Engineer: The site on this Peptidase M15C domain-containing protein is mostly loops, mixing positive charges, aromatic rings and backbone polar groups. How does one small binder satisfy all three? We start from a 63-residue helical minibinder.

Target: MINSRKIDDLLPVVQDKARKFLELCHENDIDILITSTYRDAESQNALYAQGRTQPGKIVTNAKAGESWHNHRCAFDVVPIVNGKACWDTKNPVWQTIGSLGKEAGLEWAGDWKRFKEFPHFQYTGGKTLAQLRNGERVA

Starting binder: MYSEEDLDEIEEVYELALGASDDGYRGLMSDEKLDSLYERYLRVLEKYGLEDIDDLMDVVMNR

A model of the two together, with the target as the first chain:
């Protein structure tokens, strides 16, 4: 069961973009903590089981293969402000790192029209999850 | 204090919004479905004086 926080566990093309993103943030005096990268199928199904067949809160409707994290294509972050993780999404730093992620070639879920996810960045290469499940590859 | 009907509405919208917030699972929904769900989600937040999906979760967890 793998629930990674390492850039090395992303696809190579995504690693390049994530490293560029961190470089851009550093150039703007913003430190980034990566909180999640690759989640394997077993880890995703364990999250899905919470609040259904296992104790806890329901935290996702995604089963194995239904998250871009399962395909090594996504990562979550939090910016460090005054030595602490800044979870307040009203802080302007979030718009700044969102813009820097897009400059690095990533999609930022803070831009989603509906149901924004400020910590989440991804690279899909123009593919859908259905295409990947049919054997297509991002890179 | 919430009626049982209010709690049913809040819980249903919480579960739908949770699915629509999933990075991959949301791709199983059409743009039209996402728009409709998002409008319903915003109306439920306003109706009950709530701010976000975490507030819905708190109501459901205390049911």
């Amino acid at each position: 069961m793998i629930n990674s926080r390492k850039i090395d566990d992303l696809l190579p093309v995504v690693q390049d973009k994530a490293r560029k993103f961190l470089e851009l943030c550093h150039e703007n005096d913003i430190d980034i903590l990566i909180t999640s990268t690759y989640r394997d199928a077993e880890s995703q199904n364990a999250l899905y089981a919470q609040g259904r067949t296992q104790p806890g809160k329901i935290v996702t409707n995604a089963k194995a293969g239904e998250s871009w994290h399962n395909h090594r294509c996504a990562f979550d972050v939090v910016p460090i402000v005054n030595g602490k993780a800044c979870w307040d999404t009203k802080n302007p730093v979030w718009q700044t790192i969102g813009s820097l992620g897009k400059e690095a070639g990533l999609e930022w879920a803070g831009d989603w029209k509906r149901f924004k996810e400020f910590p989440h960045f991804q690279y899909t290469g123009g593919k859908t999850l259905a295409q990947l499940r049919n054997g297509e590859r991002v890179a | 204090m919430y009626s049982e009907e209010d709690l049913d509405e809040i819980e249903e919208v919480y579960e739908l919004a949770l699915g629509a917030s999933d990075d991959g699972y949301r791709g199983l929904m059409s743009d039209e479905k996402l728009d409709s769900l998002y409008e319903r989600y915003l109306r439920v937040l306003e109706k009950y004086g709530l701010e976000d999906i975490d507030d819905l979760m708190d109501v459901v967890m205390n049911r």

Analyst: All structures and binding outcomes here are computed predictions, not measurements. Each variant is made from the best design so far, the incumbent, and compared with it.

Engineer: The binder's Glu15 makes a backbone hydrogen bond to target Asn61, and its Tyr41, in helix 2, rests against target Phe115. Do Glu15Thr and Tyr41Ile together improve binding?

Analyst: No, predicted binding declines sharply. No reliable bound arrangement emerges, and the two edits' effects cannot be separated.

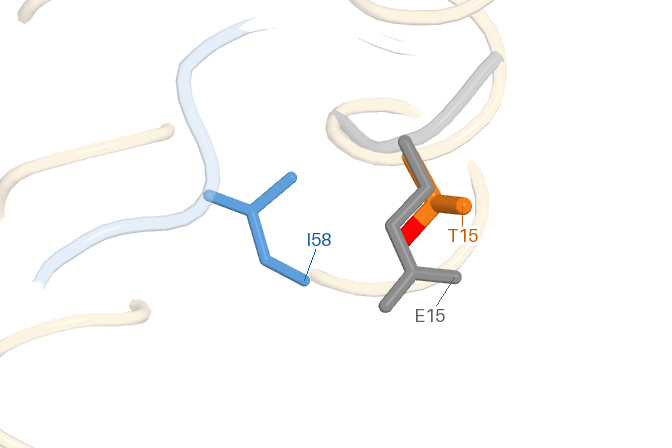
Glu15Thr laid onto the earlier design's pose near target Ile58, with the old side chain gray, the new one orange and the target blue. Only one of the repeated predictions is pictured each time, with dashes for its possible hydrogen bonds; some don't hold up in repeat predictions, and the text doesn't count them.

Engineer: Met57, in binder helix 3, lies against target Lys57. Where does Met57Lys stand?

Analyst: Behind the incumbent in predicted binding. Its placement is uncertain, but repulsion between the two lysines is a plausible cause.

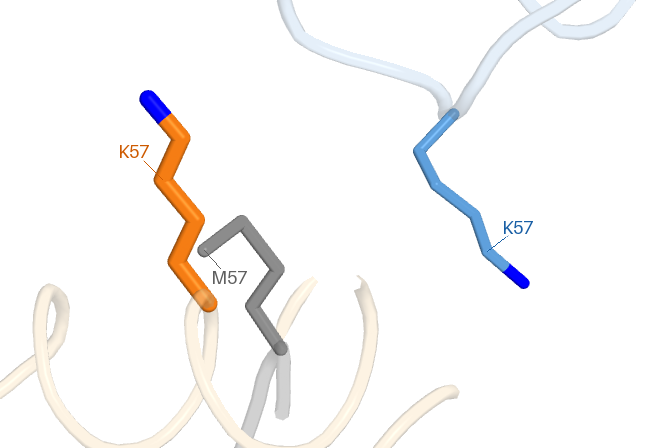
Met57Lys beside target Lys57.

Engineer: Binder Tyr38 contacts target Arg114 and Phe115. Does Tyr38Ile weaken binding?

Analyst: Yes, greatly, in the prediction, which settles on no clear complex. A short, branched side chain probably cannot cover both neighbours as a ring does.

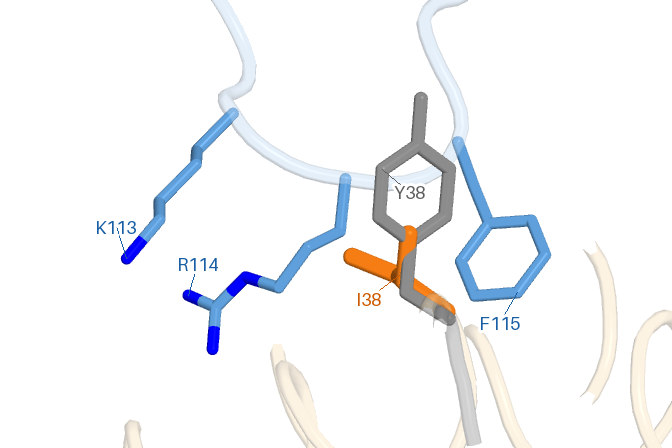
Tyr38Ile laid onto the earlier design's pose, with target Lys113, Arg114 and Phe115.

Engineer: Should I expect Tyr41Asp, replacing a ring that touches target Phe115, to leave binding intact or change it?

Analyst: Expect a large change for the worse. The binder has no dependable placement, perhaps because a small charged group is a poor partner for phenylalanine.

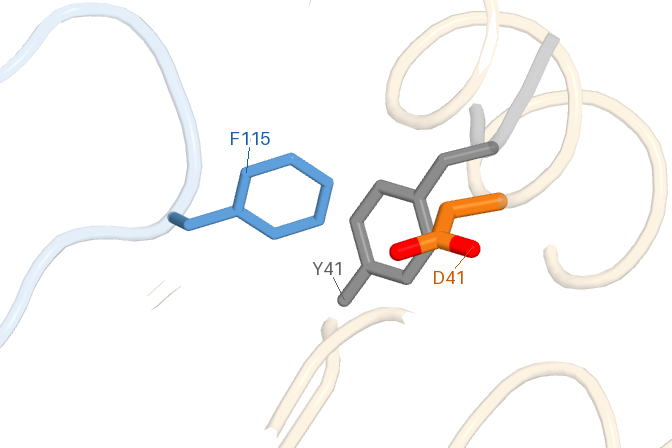
Tyr41Asp beside target Phe115.

Engineer: Binder Leu28, in the loop, grazes target Glu66 and Arg133. Binder Asp31 holds target Arg114 by a salt bridge and a backbone hydrogen bond. Is Leu28Phe with Asp31Thr an upgrade or a downgrade?

Analyst: A predicted downgrade, with no trustworthy contacts to read. Losing the negative charge may matter, though the added ring could also contribute.

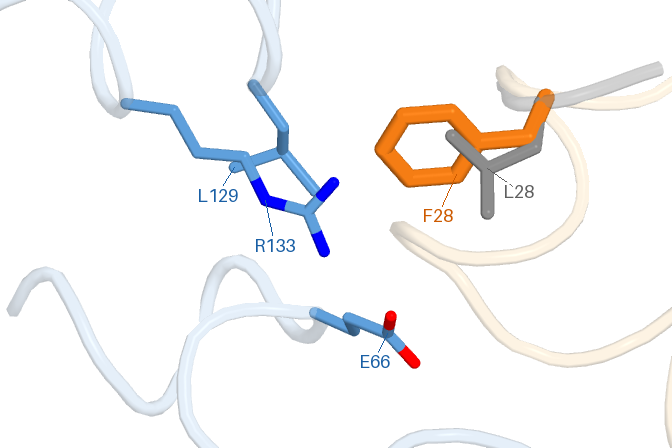
Leu28Phe with target Glu66, Leu129 and Arg133.

Engineer: Asp31Tyr alone replaces that same partner of target Arg114. Does it improve binding?

Analyst: No, computed binding falls steeply. The complex is unresolved, but tyrosine cannot form the salt bridge, and its bulk may fit poorly.

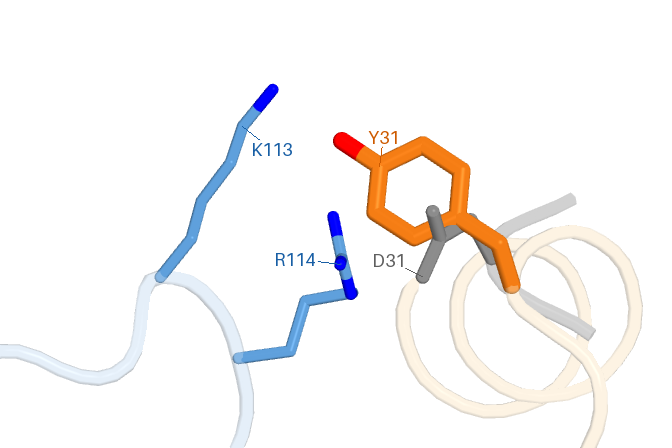
Asp31Tyr with target Lys113 and Arg114.

Engineer: Binder Leu34 leans on target Arg114, while binder Tyr38 meets both that arginine and target Phe115. Where does Leu34Val with Tyr38Glu stand?

Analyst: Far behind the incumbent, as modelled, and without a convincing docked position. Any attraction between glutamate and arginine apparently fails to repay lost packing, though neither edit is isolated.

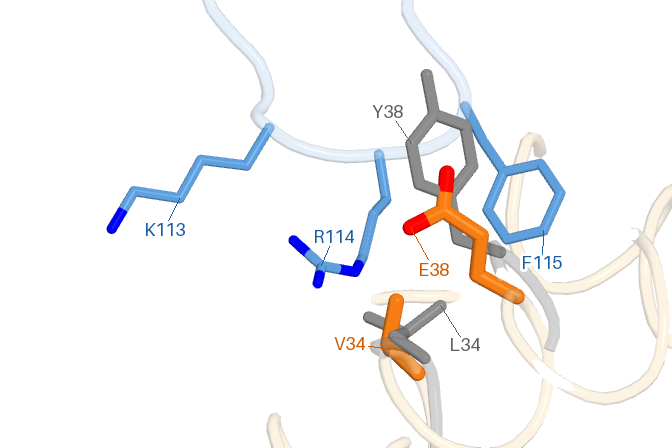
Tyr38Glu and Leu34Val with target Lys113, Arg114 and Phe115.

Engineer: Binder Tyr14 hydrogen-bonds to the backbone of target Ile58. Does Tyr14Phe, combined with Tyr41Ile at the contact with target Phe115, weaken binding?

Analyst: Yes, the predicted loss is large, and the geometry is uncertain. One edit removes a hydroxyl and the other a ring, so either could be responsible.

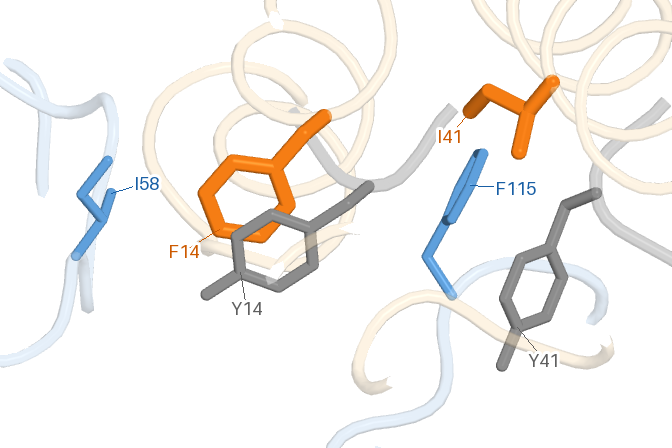
Tyr14Phe and Tyr41Ile with target Ile58 and Phe115.

Engineer: Binder Asp35 forms salt bridges with target Lys113 and Arg114, and also presses against the arginine. Does Asp35Tyr leave binding intact or change it?

Analyst: It changes predicted binding for the worse. No clear arrangement appears, but removing an acid beside two positive charges is the likely cost.

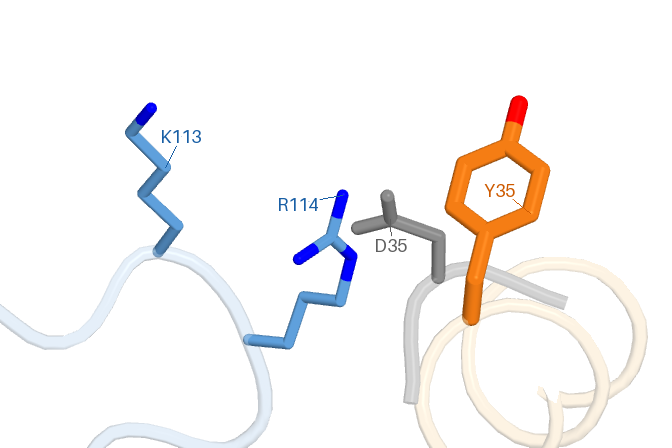
Asp35Tyr with target Lys113 and Arg114.

Engineer: Back at the binder ring beside target Phe115, is Tyr41Asn an upgrade or a downgrade?

Analyst: A computed downgrade, again without a reliable complex. It is milder than with aspartate, suggesting that losing the ring hurts and adding a charge hurts further.

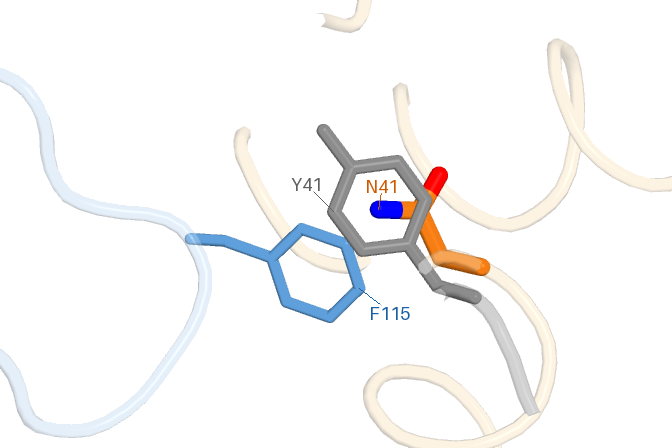
Tyr41Asn beside target Phe115.

Engineer: Met57Gln puts a neutral amide where methionine touches target Lys57. Does binding improve?

Analyst: No, predicted binding is on a par, so the starting design remains the incumbent. Glutamine keeps the lysine contact and hydrogen-bonds to the backbone of target Ile58, while binder Asp35 loses its salt bridge to target Lys113. These changes may cancel out.

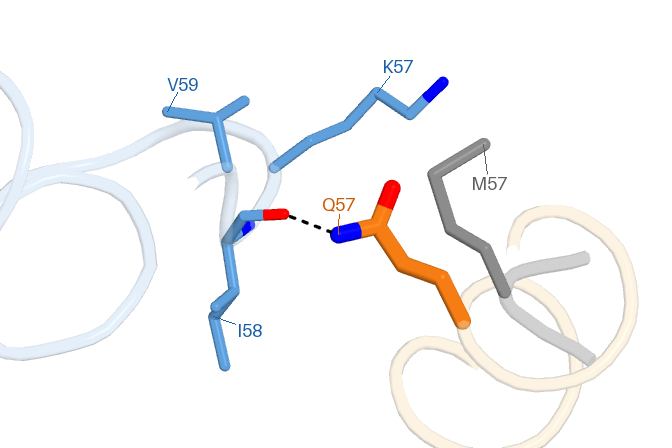
Met57Gln with target Lys57, Ile58 and Val59.

Engineer: Leu18, in binder helix 1, sits against target Val59 and Thr60. Where does Leu18Ile stand?

Analyst: Ahead in predicted binding, so it becomes the incumbent. Isoleucine touches the same residues, which leaves the gain unexplained by contacts. Its different branching may simply fit better.

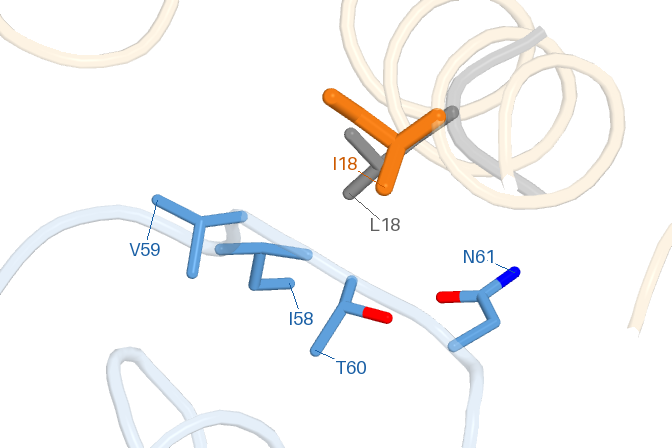
Leu18Ile with target Ile58, Val59, Thr60 and Asn61.

Engineer: Gly27, in the binder loop, has no steady target contact, and binder Asp31 pairs with target Arg114. Do Gly27Asp and Asp31Glu together weaken binding?

Analyst: No, they greatly strengthen predicted binding, and both are carried forward. Binder Asp27 gains a hydrogen bond to target Trp68, although binder Asp23 stops packing against that tryptophan. Binder Glu31 retains the salt bridge and backbone hydrogen bond to the arginine. The new bond or the longer acid could explain the gain, but neither can be credited alone.

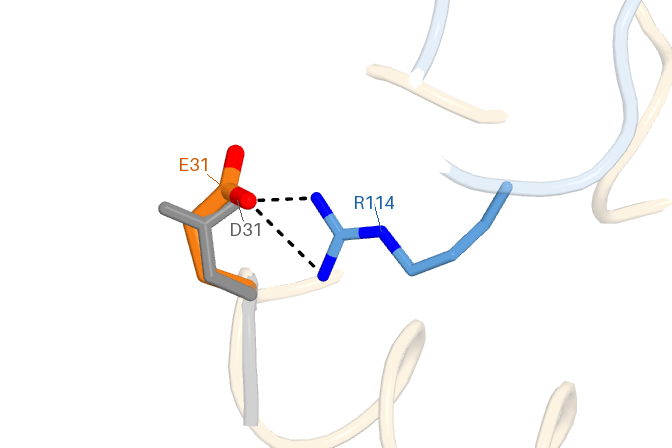
Asp31Glu beside target Arg114.

Engineer: Binder Leu37 is another helix 2 contact for target Phe115. Should I expect Leu37Val to leave binding intact or change it?

Analyst: Expect a change for the better, and the edit joins the incumbent. Valine still touches the ring, and binder Leu28 now rests on target Glu66. The smaller side chain may let the binder settle differently.

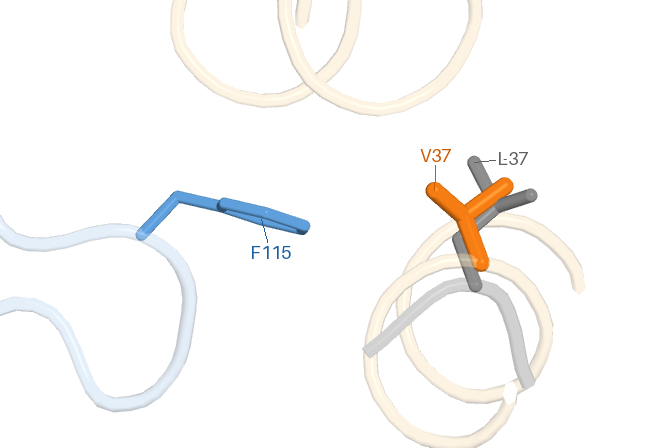
Leu37Val beside target Phe115.

Engineer: Gly24, in the binder loop, only brushes target Glu66, Ser67, Trp68 and Leu129. Is Gly24Ile, with Met57Lys at the contact with target Lys57, an upgrade or a downgrade?

Analyst: A large predicted downgrade. Isoleucine meets target Glu66 and Leu129, while the new lysine just skims target Val59. Binder Ser21, Asp22 and Asp23 gain packing, but Asp23 loses target His120, and binder Tyr25 loses both its contact with target Ala62 and its backbone hydrogen bond to target Glu66. The loop seems displaced, though Met57Lys was already unfavorable alone and may share the blame.

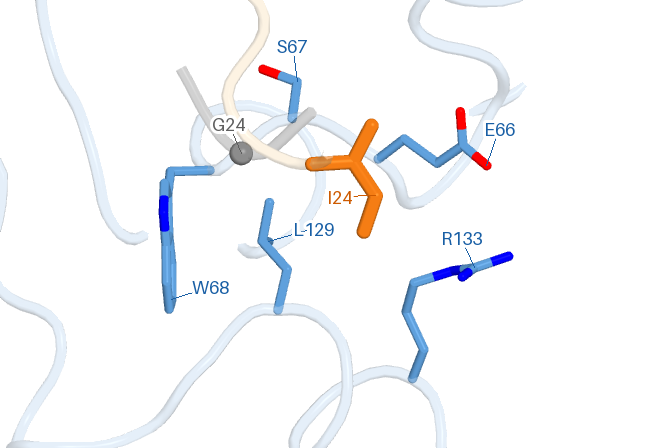
Gly24Ile with target Glu66, Ser67, Trp68, Leu129 and Arg133.

Engineer: Ser21, in binder helix 1, lightly touches target Trp112, Phe115 and Glu117. Does Ser21Ala improve binding?

Analyst: No, modelled binding declines. Alanine packs against target Phe115, but binder Asp23 ends up near target Glu117. Repulsion between those acids, or the missing hydroxyl, may outweigh the new contact.

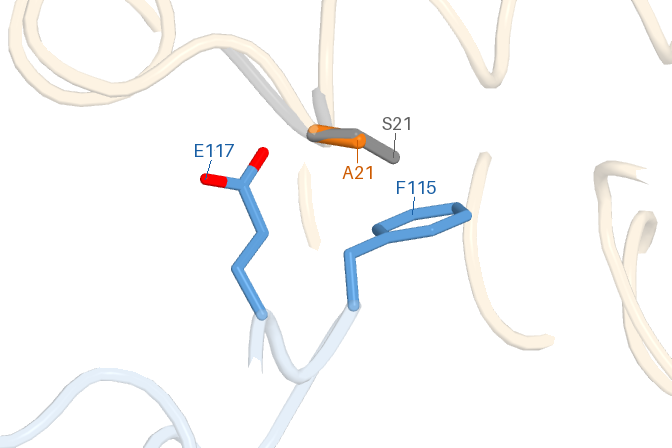
Ser21Ala with target Phe115 and Glu117.

Engineer: Where does Gly24Phe stand, replacing only the glycine that skirts target Glu66, Ser67, Trp68 and Leu129?

Analyst: Far behind the incumbent in the prediction, with no credible placement. Taken with the isoleucine variant, this suggests the loop needs glycine's small size or backbone freedom.

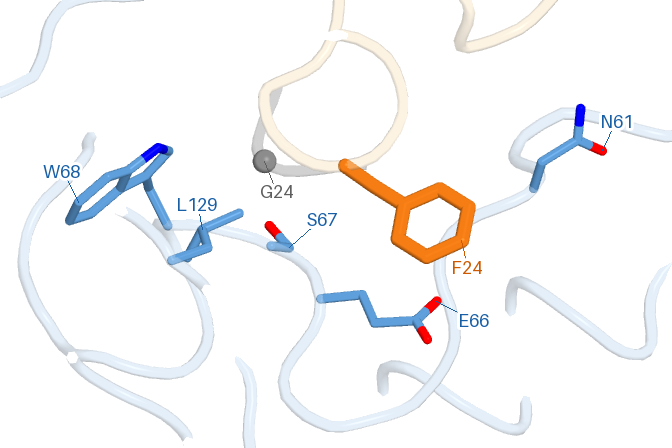
Gly24Phe with target Asn61, Glu66, Ser67, Trp68 and Leu129.

Engineer: Does Ser21Ile weaken binding, given how faintly the serine meets target Trp112, Phe115 and Glu117?

Analyst: Yes, predicted binding is much weaker. Isoleucine contacts target Phe115 and Glu117, and binder Asp22 gains packing with target Ala62. Binder Arg26 hydrogen-bonds to the backbone of target Phe115 but comes close to target Arg114. Both serine replacements bring like charges together, so serine may help keep the adjoining loop in place.

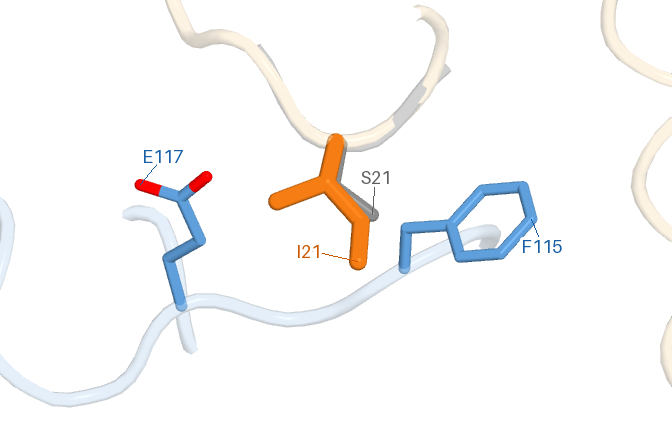
Ser21Ile with target Phe115 and Glu117.

Engineer: Binder Tyr38 lies against target Arg114 and Phe115, and binder Met61 against target Lys57. Do Tyr38Phe and Met61Glu together leave binding intact or change it?

Analyst: They leave predicted binding about intact, and neither is kept. Phenylalanine preserves both contacts, whereas glutamate hardly reaches the lysine. The ring seems to matter more than its hydroxyl, although the edits could offset each other.

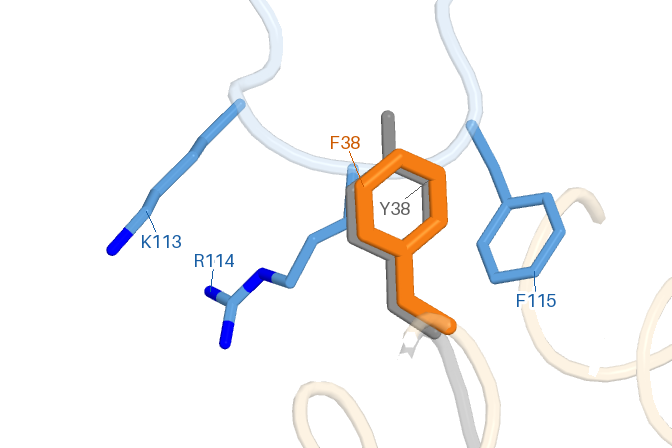
Tyr38Phe with target Lys113, Arg114 and Phe115.

Engineer: Which design is best overall?

Analyst: The one carrying Leu18Ile, Gly27Asp, Asp31Glu and Leu37Val. It is predicted to bind far better than the start, with a confidently modelled interface.

Final binder: MYSEEDLDEIEEVYELAIGASDDGYRDLMSEEKLDSVYERYLRVLEKYGLEDIDDLMDVVMNR

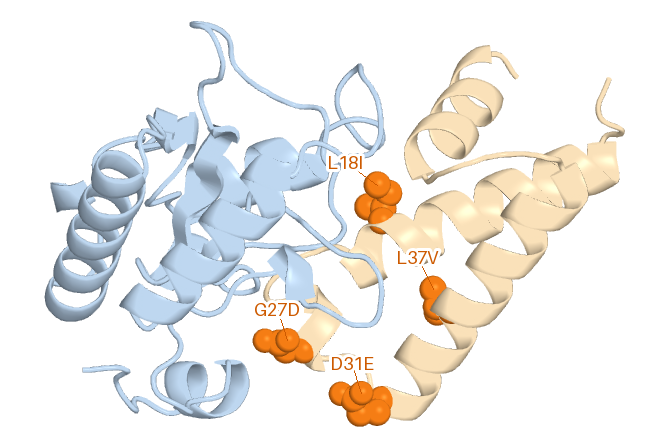
The whole final complex, with the target pale blue, the binder pale orange and side chains that differ from the start as orange spheres.

Engineer: What does this target want from a binder?

Analyst: The predictions favor nonpolar packing around target Phe115, supplied by binder Ala17, Ala20, Val37 and aromatic rings at 38 and 41. For target Arg114, they favor acids at binder positions 31 and 35, with Leu34 alongside. Isoleucine is preferred to leucine at binder position 18, against target Val59 and Thr60. Binder position 57 accepts neutral methionine or glutamine beside target Lys57.

The favored binder loop is rich in hydrogen bonds: Asp22 to target Thr60, Asp23 to target Ser67, Tyr25 to the backbone of target Glu66, Arg26 to the backbone of target Arg114, and Asp27 to target Trp68. Asp27's apparent benefit is seen only together with Glu31.

On the binder, the predictions argue against removing the rings at 38 and 41 or the acids at 31 and 35, placing lysine at 57, putting bulk at Gly24, or making Ser21 nonpolar. A residue that scarcely touches the target does not necessarily mark space worth filling.